Reading a nanobody interface with FliT

The target is the flagellar protein FliT from Laribacter hongkongensis: MAMSEPVHELHSVLRQLEAWLNSSGEDVSQLEAALTRYSEQAALLADLLEQDSVPADQLSGLAELHQRVFALMQSRHADLAHQLSSERQVTRIQRAYGG

The starting binder is a nanobody (VHH): QVQLQESGGGLEQPGGSLRLSCATSGVTVPILAIGWYRQAPGKQRELVATFLGELPIRYADFVEGRFTISRDNAKNTVYLQMNGLRPEDTAVYYCHAILLDEEEDETLRYWGQGTQVTVSS

Predicted starting complex, target first:
Amino acid sequence: MAMSEPVHELHSVLRQLEAWLNSSGEDVSQLEAALTRYSEQAALLADLLEQDSVPADQLSGLAELHQRVFALMQSRHADLAHQLSSERQVTRIQRAYGG
Amino acid sequence: QVQLQESGGGLEQPGGSLRLSCATSGVTVPILAIGWYRQAPGKQRELVATFLGELPIRYADFVEGRFTISRDNAKNTVYLQMNGLRPEDTAVYYCHAILLDEEEDETLRYWGQGTQVTVSS
Repeated sequence: MAMSEPVHELHSVLRQLEAWLNSSGEDVSQLEAALTRYSEQAALLADLLEQDSVPADQLSGLAELHQRVFALMQSRHADLAHQLSSERQVTRIQRAYGG
Repeated sequence: QVQLQESGGGLEQPGGSLRLSCATSGVTVPILAIGWYRQAPGKQRELVATFLGELPIRYADFVEGRFTISRDNAKNTVYLQMNGLRPEDTAVYYCHAILLDEEEDETLRYWGQGTQVTVSS
């Protein structure tokens, strides 16, 4: 496999999140599903990184994509916090980074 | 020079609270992961909580909702808020960062010096 499975999945879900955040963003269930998938794959990647098991070249572009998604989430901070108030972890993330 | 400087450790009673800080400096490439590990005497170092990128994504099972990781990018600081402290939380707590140098295709790993947390039995 040319890319670790969590790296591939994180690229995919981050692009899904980016698309949702750039849209009108009315289907909250799509956002919640993407955030759940993100959390699952991010935890797997964190395990692999702790083990030094991911070649650096496979991580290319992931940091930039994370930064873009984070910037979009930050710009929609109040809307996301209200939309996701039932999701404690996601709400905590928004509060941690919200200005 | 990348540096991670922890602070905020100390002596506390069971049920008490502490907030650890990790100030970062000298970072010129993206931080891929940053968070907290701990090591008790005679034990292996273990993950406590971490960000992947800008999003907090993981807490160890033993945290059980008692700790919260956060960051303030304006201050280049990552925090660990520790509530409901127990004697088994006694350990040296280390900040750890993984940076990604895409130009050199290299991950760079940094540890802080550690800050002691002691919870009386």

The site is mostly helical. At the start, the binder's CDR1 lies against the target's Leu59 and Ala63, CDR2 covers a stretch from Tyr38 to Asp47 along with Phe70, and CDR3 runs from Leu49 to Gly61. Numbering is sequential along each chain rather than by an antibody scheme.

All structures and binding outcomes here are computed predictions, and none has been measured in the laboratory. Each candidate carries one mutation in the binder and is compared with the baseline, the best design up to that point.

1. How does L52S, in CDR2, compare with the starting design? Result: It ranks worse and is dropped. The binder's Leu52 rests against the target's Ala42 and Leu45, whereas the serine candidate cannot be placed reliably on the target. A small polar side chain probably leaves this nonpolar patch poorly covered.

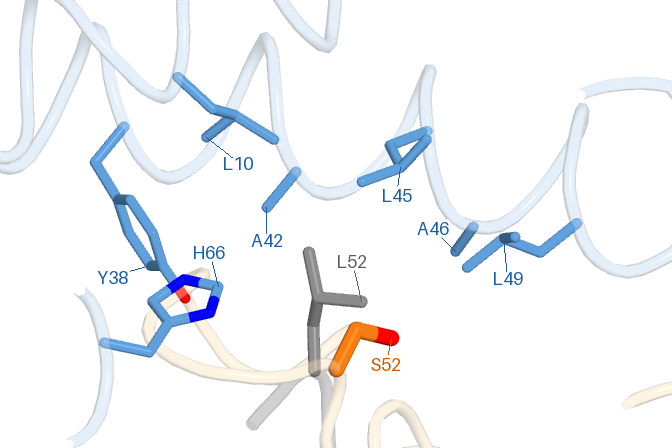
L52S laid onto the earlier pose, with the old side chain gray, the new one orange and target residues, including Ala42 and Leu45, blue. The close-ups each come from a single predicted structure, whose polar contacts are dashed; the text goes by what most predictions agree on, which may be fewer bonds.

2. What follows from E106R, a charge reversal in CDR3? Result: Predicted affinity is essentially unchanged, and the baseline stays. Glutamate and arginine alike only graze the target's Ala56, so the charge here seems to matter little. Elsewhere, some contacts form and others lapse without a net benefit.

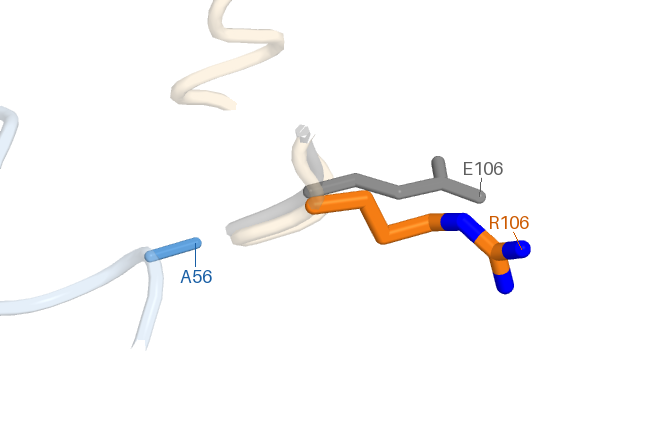
E106R beside the target's Ala56.

3. Where does P30W, in CDR1, rank? Result: It ranks far better and becomes the baseline. The binder's Pro30 touches only the target's Ala63, while tryptophan spreads across Leu62, Ala63 and His66. Its broad ring plausibly buries helix surface that proline cannot reach. The binder's Leu55 and framework Thr68 also gain contact with the target's Arg92 and Arg95, respectively, although Ile98 loosens from the target's Leu49.

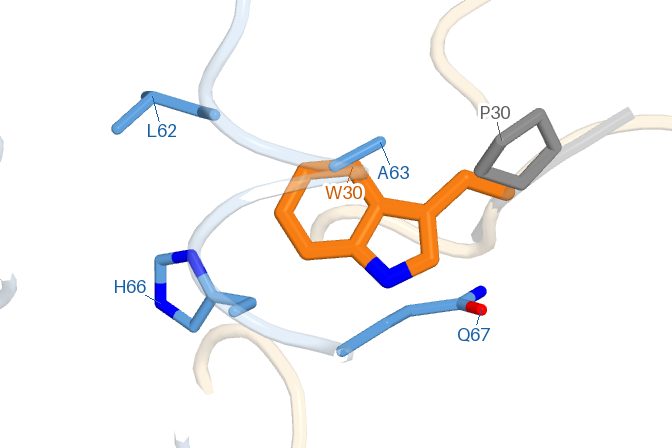
P30W with the target's Leu62, Ala63, His66 and Gln67.

4. What does L32F, also in CDR1, do? Result: Predicted affinity decreases sharply, so Leu32 is kept. In the current baseline, this leucine meets the target's Leu49. Phenylalanine adds Leu45 and Ala46, but the pose shifts, and the binder's Leu52, Leu55 and Ile57 lose their contacts with the target's Leu45, Arg92 and Ala42, respectively. The ring appears to make room for itself at the expense of CDR2.

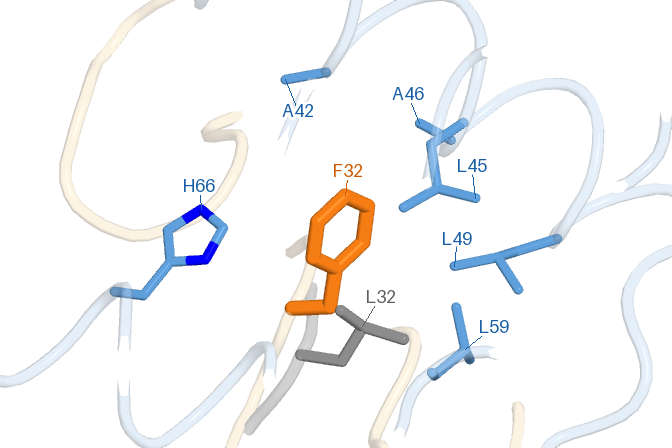
L32F among target residues including Leu45, Ala46 and Leu49.

5. How does R58K, in CDR2, fare? Result: It scores about level with the baseline and is not adopted. The binder's Arg58 forms a salt bridge with the target's Asp47, leans on Ala43 and hydrogen-bonds to that alanine's backbone. Lysine keeps only the salt bridge. This suggests that the positive charge matters more than the contact with Ala43.

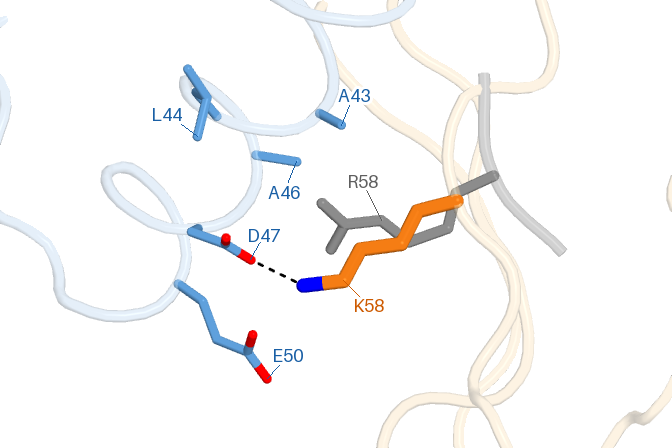
R58K near the target's Ala43, Asp47 and Glu50.

6. What happens with L100I, in CDR3? Result: The candidate ranks far worse and is discarded. The binder's Leu100 sits against the target's Ala56 and Leu59, but isoleucine yields no dependable model of the complex. The two side chains match in size and are both hydrophobic, so shape is the likely issue: isoleucine branches closer to the backbone.

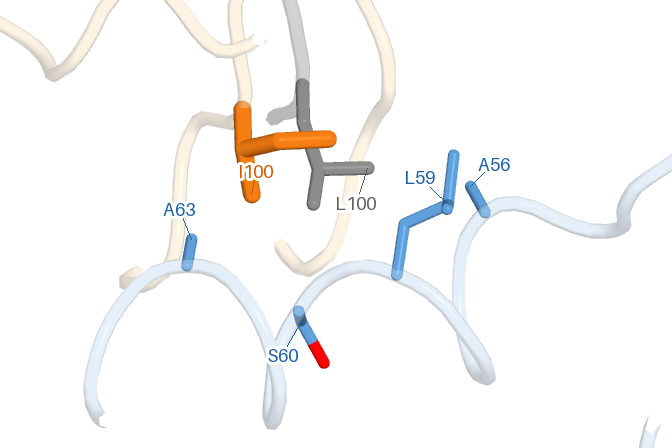
L100I with the target's Ala56, Leu59, Ser60 and Ala63.

7. How does R109M, in CDR3, affect predicted affinity? Result: It decreases greatly, and Arg109 stays. The binder's arginine lies along the target's Asp52, forms a salt bridge with it and donates a hydrogen bond to the backbone of Leu49. Methionine is long and flexible but can supply neither polar interaction, which may be why the candidate's placement becomes uncertain.

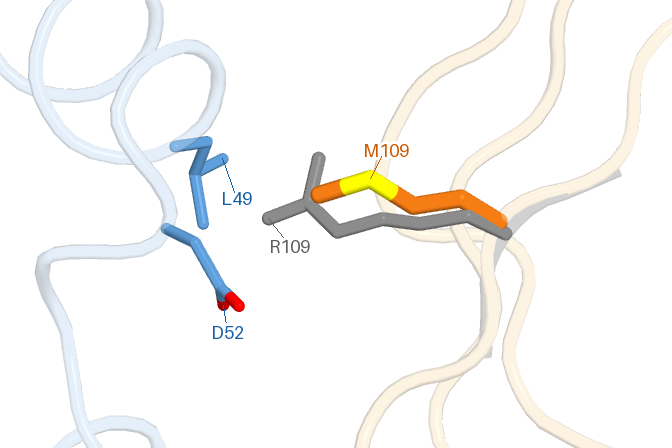
R109M laid onto the earlier pose, near the target's Leu49 and Asp52.

8. Does I98L, in CDR3, score above or below the baseline? Result: It scores far below and is set aside, with no convincing binding position. The binder's Ile98 only brushes the target's Leu49, so direct contacts do not explain an effect this large. Isoleucine may help support the shape of CDR3, but that is conjecture.

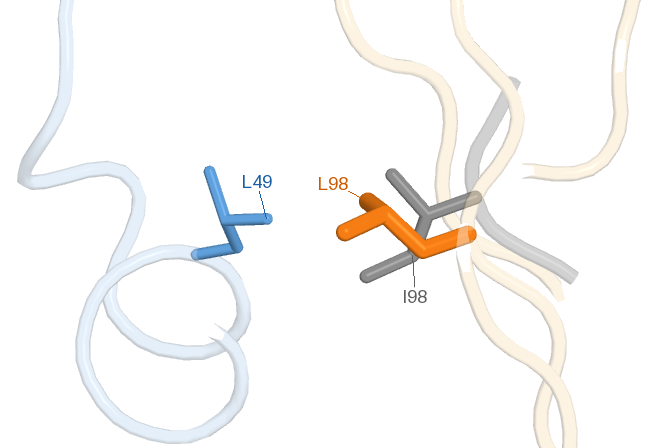
I98L beside the target's Leu49.

9. What is the outcome of L100A, in CDR3? Result: Predicted affinity decreases steeply, and the baseline is unchanged. Alanine removes most of the side chain that meets the target's Ala56 and Leu59, and the complex is no longer modelled with confidence. Taken with L100I, this suggests that the position needs both the reach and the shape of leucine.

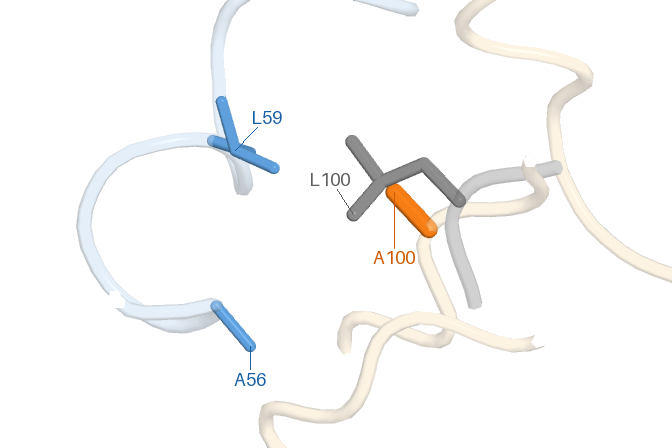
L100A facing the target's Ala56 and Leu59.

10. How does E54F, in CDR2, compare? Result: It ranks better, and the baseline now carries both P30W and E54F. The binder's Glu54 touches only the target's Phe70. Phenylalanine reaches into a pocket lined by the target's Leu14, Leu17, Tyr38, His66, Val69, Phe70 and Met73. Such a largely nonpolar lining should suit an aromatic ring better than a carboxylate, which is costly to bury. The gain comes even though the binder's Leu100 loses contact with the target's Ala56.

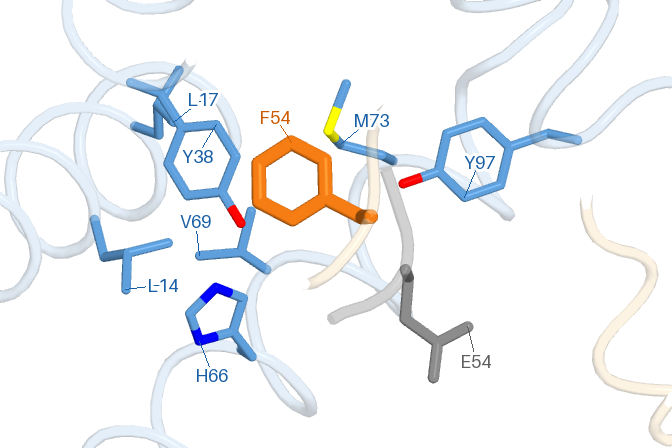
E54F amid the target's Leu14, Leu17, Tyr38, His66, Val69, Met73 and Tyr97.

11. What does P56Y, in CDR2, bring about? Result: Predicted affinity increases greatly, and the mutation joins the baseline. The binder's Pro56 contributes a backbone hydrogen bond to the target's Arg92, whereas tyrosine lies across Ser39, Ala42 and Ala43. These small side chains plausibly leave room for a flat ring against the helix. The surroundings adjust too: the binder's Trp30 trades the target's Leu62 for Phe70, Phe51 reaches the target's Arg95, and Phe54 adds the target's Leu35. The benefit may therefore extend beyond tyrosine's own contacts.

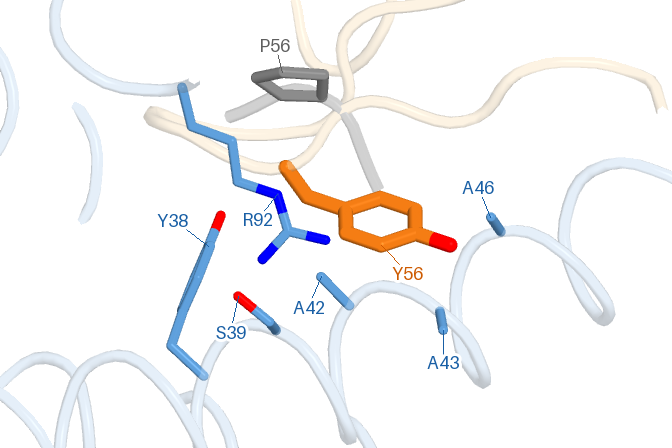
P56Y with target residues including Ser39, Ala42, Ala43 and Arg92.

12. Where does R58Y, in CDR2, leave the design? Result: The candidate scores far below the baseline, so Arg58 remains. Tyrosine cannot reproduce arginine's salt bridge to the target's Asp47, and no trustworthy pose emerges. Since lysine is tolerated on an earlier baseline, the missing positive charge is a likely cause, though the ring's bulk could contribute.

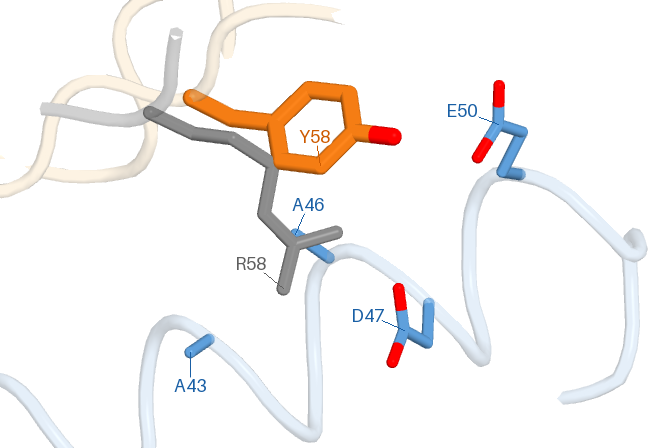
R58Y near the target's Ala43, Ala46, Asp47 and Glu50.

13. How does Y56F, in CDR2, rank? Result: It ranks far worse, and Tyr56 is retained. Phenylalanine covers the same Ser39, Ala42 and Ala43 on the target, and no hydrogen bond is identified for the deleted hydroxyl, so the local contacts do not account for the drop. Further away, the binder's Trp30 leaves the target's Gln67 and Phe70 for Leu62 and a hydrogen bond to His66, while Phe54 loses the target's Leu35. The hydroxyl may subtly influence how the binder is seated.

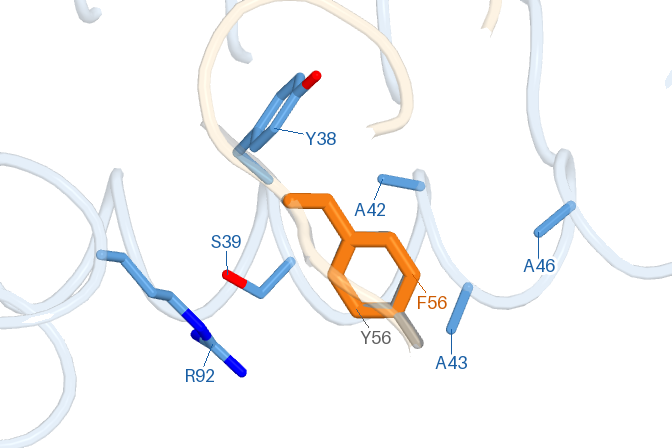
Y56F with target residues including Tyr38, Ser39, Ala42 and Ala43.

14. What is the effect of F54N, in CDR2? Result: There is a large decrease in predicted affinity, and Phe54 stays. The binder's phenylalanine fills the pocket, and its backbone hydrogen-bonds to the target's Tyr38 and Tyr97. Asparagine retains only Phe70, much like the original glutamate. The binder's Leu55 picks up the target's Tyr38, Met73 and Tyr97 without making up the loss. Removing the charge thus seems insufficient: the pocket appears to favor nonpolar bulk.

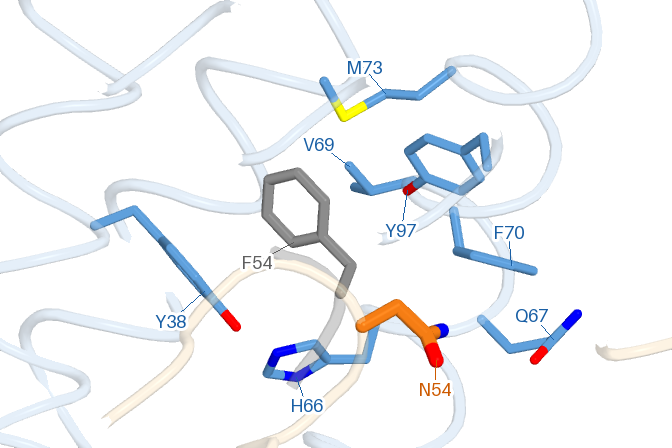
F54N with target residues including Tyr38, His66, Phe70, Met73 and Tyr97.

15. How does F51V, in CDR2, score? Result: It scores below the baseline and is not carried forward. The binder's Phe51 touches the target's Arg95 and Ala96, but the shorter valine reaches only Ala96. An aromatic face can lie favorably along an arginine, and losing this probably contributes. The binder's Trp30 and Phe54 also both lose contact with the target's Phe70.

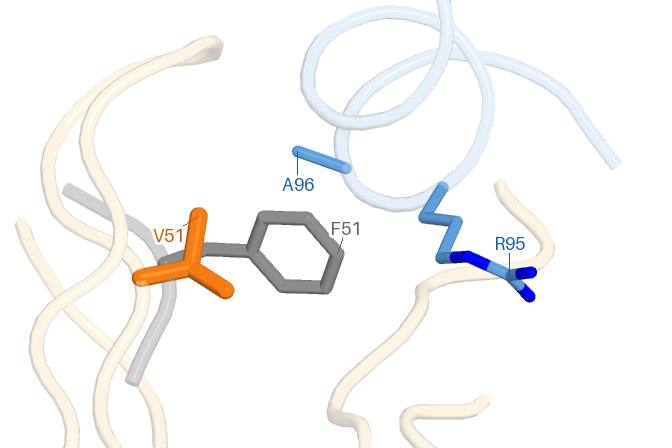
F51V beside the target's Arg95 and Ala96.

16. What comes of D105N, in CDR3? Result: The candidate ranks worse, leaving Asp105 in place. Both side chains touch the target's Asp57, and removing a negative charge beside another might be expected to help, so this contact does not explain the outcome. Elsewhere, the binder's Ile57 loses contact with the target's Arg92, and framework Asn73 no longer rests against the target's Gln74, but the link to the mutation is unclear.

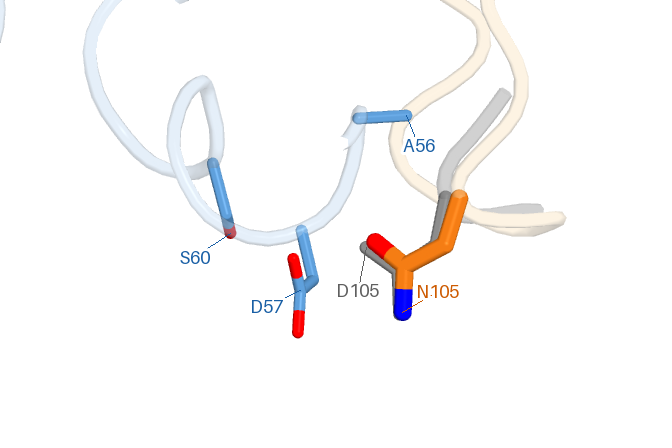
D105N near the target's Ala56, Asp57 and Ser60.

17. How does R58I, in CDR2, fare? Result: Predicted affinity decreases markedly, and the mutation is dropped. Isoleucine offers neither a salt bridge to the target's Asp47 nor a side-chain hydrogen bond to the backbone of Ala43, and the binder's position is left unresolved. With lysine tolerated and both tyrosine and isoleucine strongly disfavored, positive charge is the simplest reading of what this position needs.

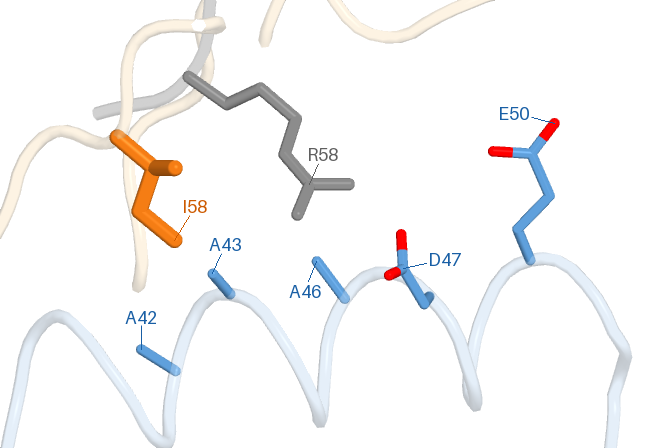
R58I near target residues including Ala43, Asp47 and Glu50.

18. What does I57E, in CDR2, change? Result: It ranks about the same, so the baseline holds. The binder's Ile57 now lies against the target's Arg92 and Arg95, and glutamate exchanges that packing for a salt bridge to Arg95. Meanwhile, the binder's Phe51 loses the target's Arg95, and Phe54 loses the target's Phe70. The new charge pair seems roughly to offset the contacts given up.

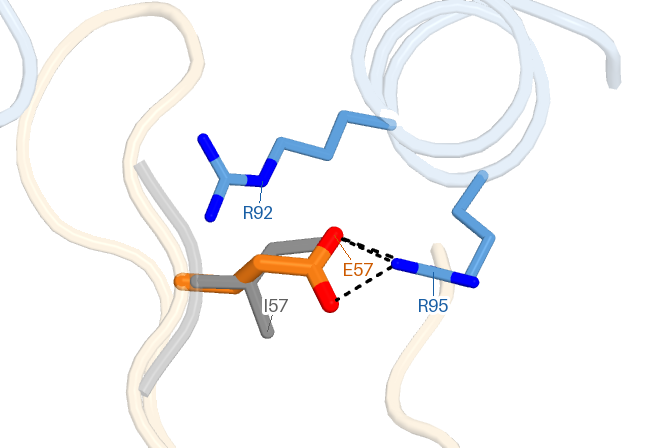
I57E with the target's Arg92 and Arg95.

The best design overall combines P30W, E54F and P56Y, ranks far better than the start and has a confidently predicted interface. Its sequence is: QVQLQESGGGLEQPGGSLRLSCATSGVTVWILAIGWYRQAPGKQRELVATFLGFLYIRYADFVEGRFTISRDNAKNTVYLQMNGLRPEDTAVYYCHAILLDEEEDETLRYWGQGTQVTVSS

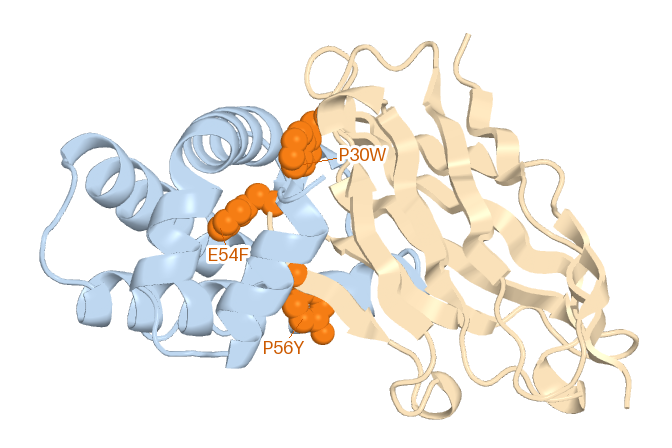
The whole final complex, with the target pale blue, the binder pale orange and the side chains that differ from the start as orange spheres.

For this target, the predictions favor aromatic side chains at particular places in CDR1 and CDR2. The binder's Trp30 covers the target's helix around Ala63, His66 and Phe70. Phe54 fills the pocket bounded by the target's Leu14, Leu17, Tyr38 and Met73, where polar residues do less well. Tyr56 lies over the target's Ser39, Ala42 and Ala43, and phenylalanine is no substitute. Phe51 is preferred to valine beside the target's Arg95.

The predictions also favor positive charges facing the target's aspartates: arginine or lysine at binder position 58 for Asp47, and arginine at 109 for Asp52. Among the residues tried, leucine is best at binder positions 32, 52 and 100, isoleucine at 98 and aspartate at 105. Positions 57 and 106 each tolerate a change of charge, without gain.

The changes the predictions disfavor are removing those positive charges, shrinking the nonpolar contacts and putting a ring at position 32. Even swaps that look conservative, such as leucine for isoleucine or phenylalanine for tyrosine, can be costly in predicted affinity at this site.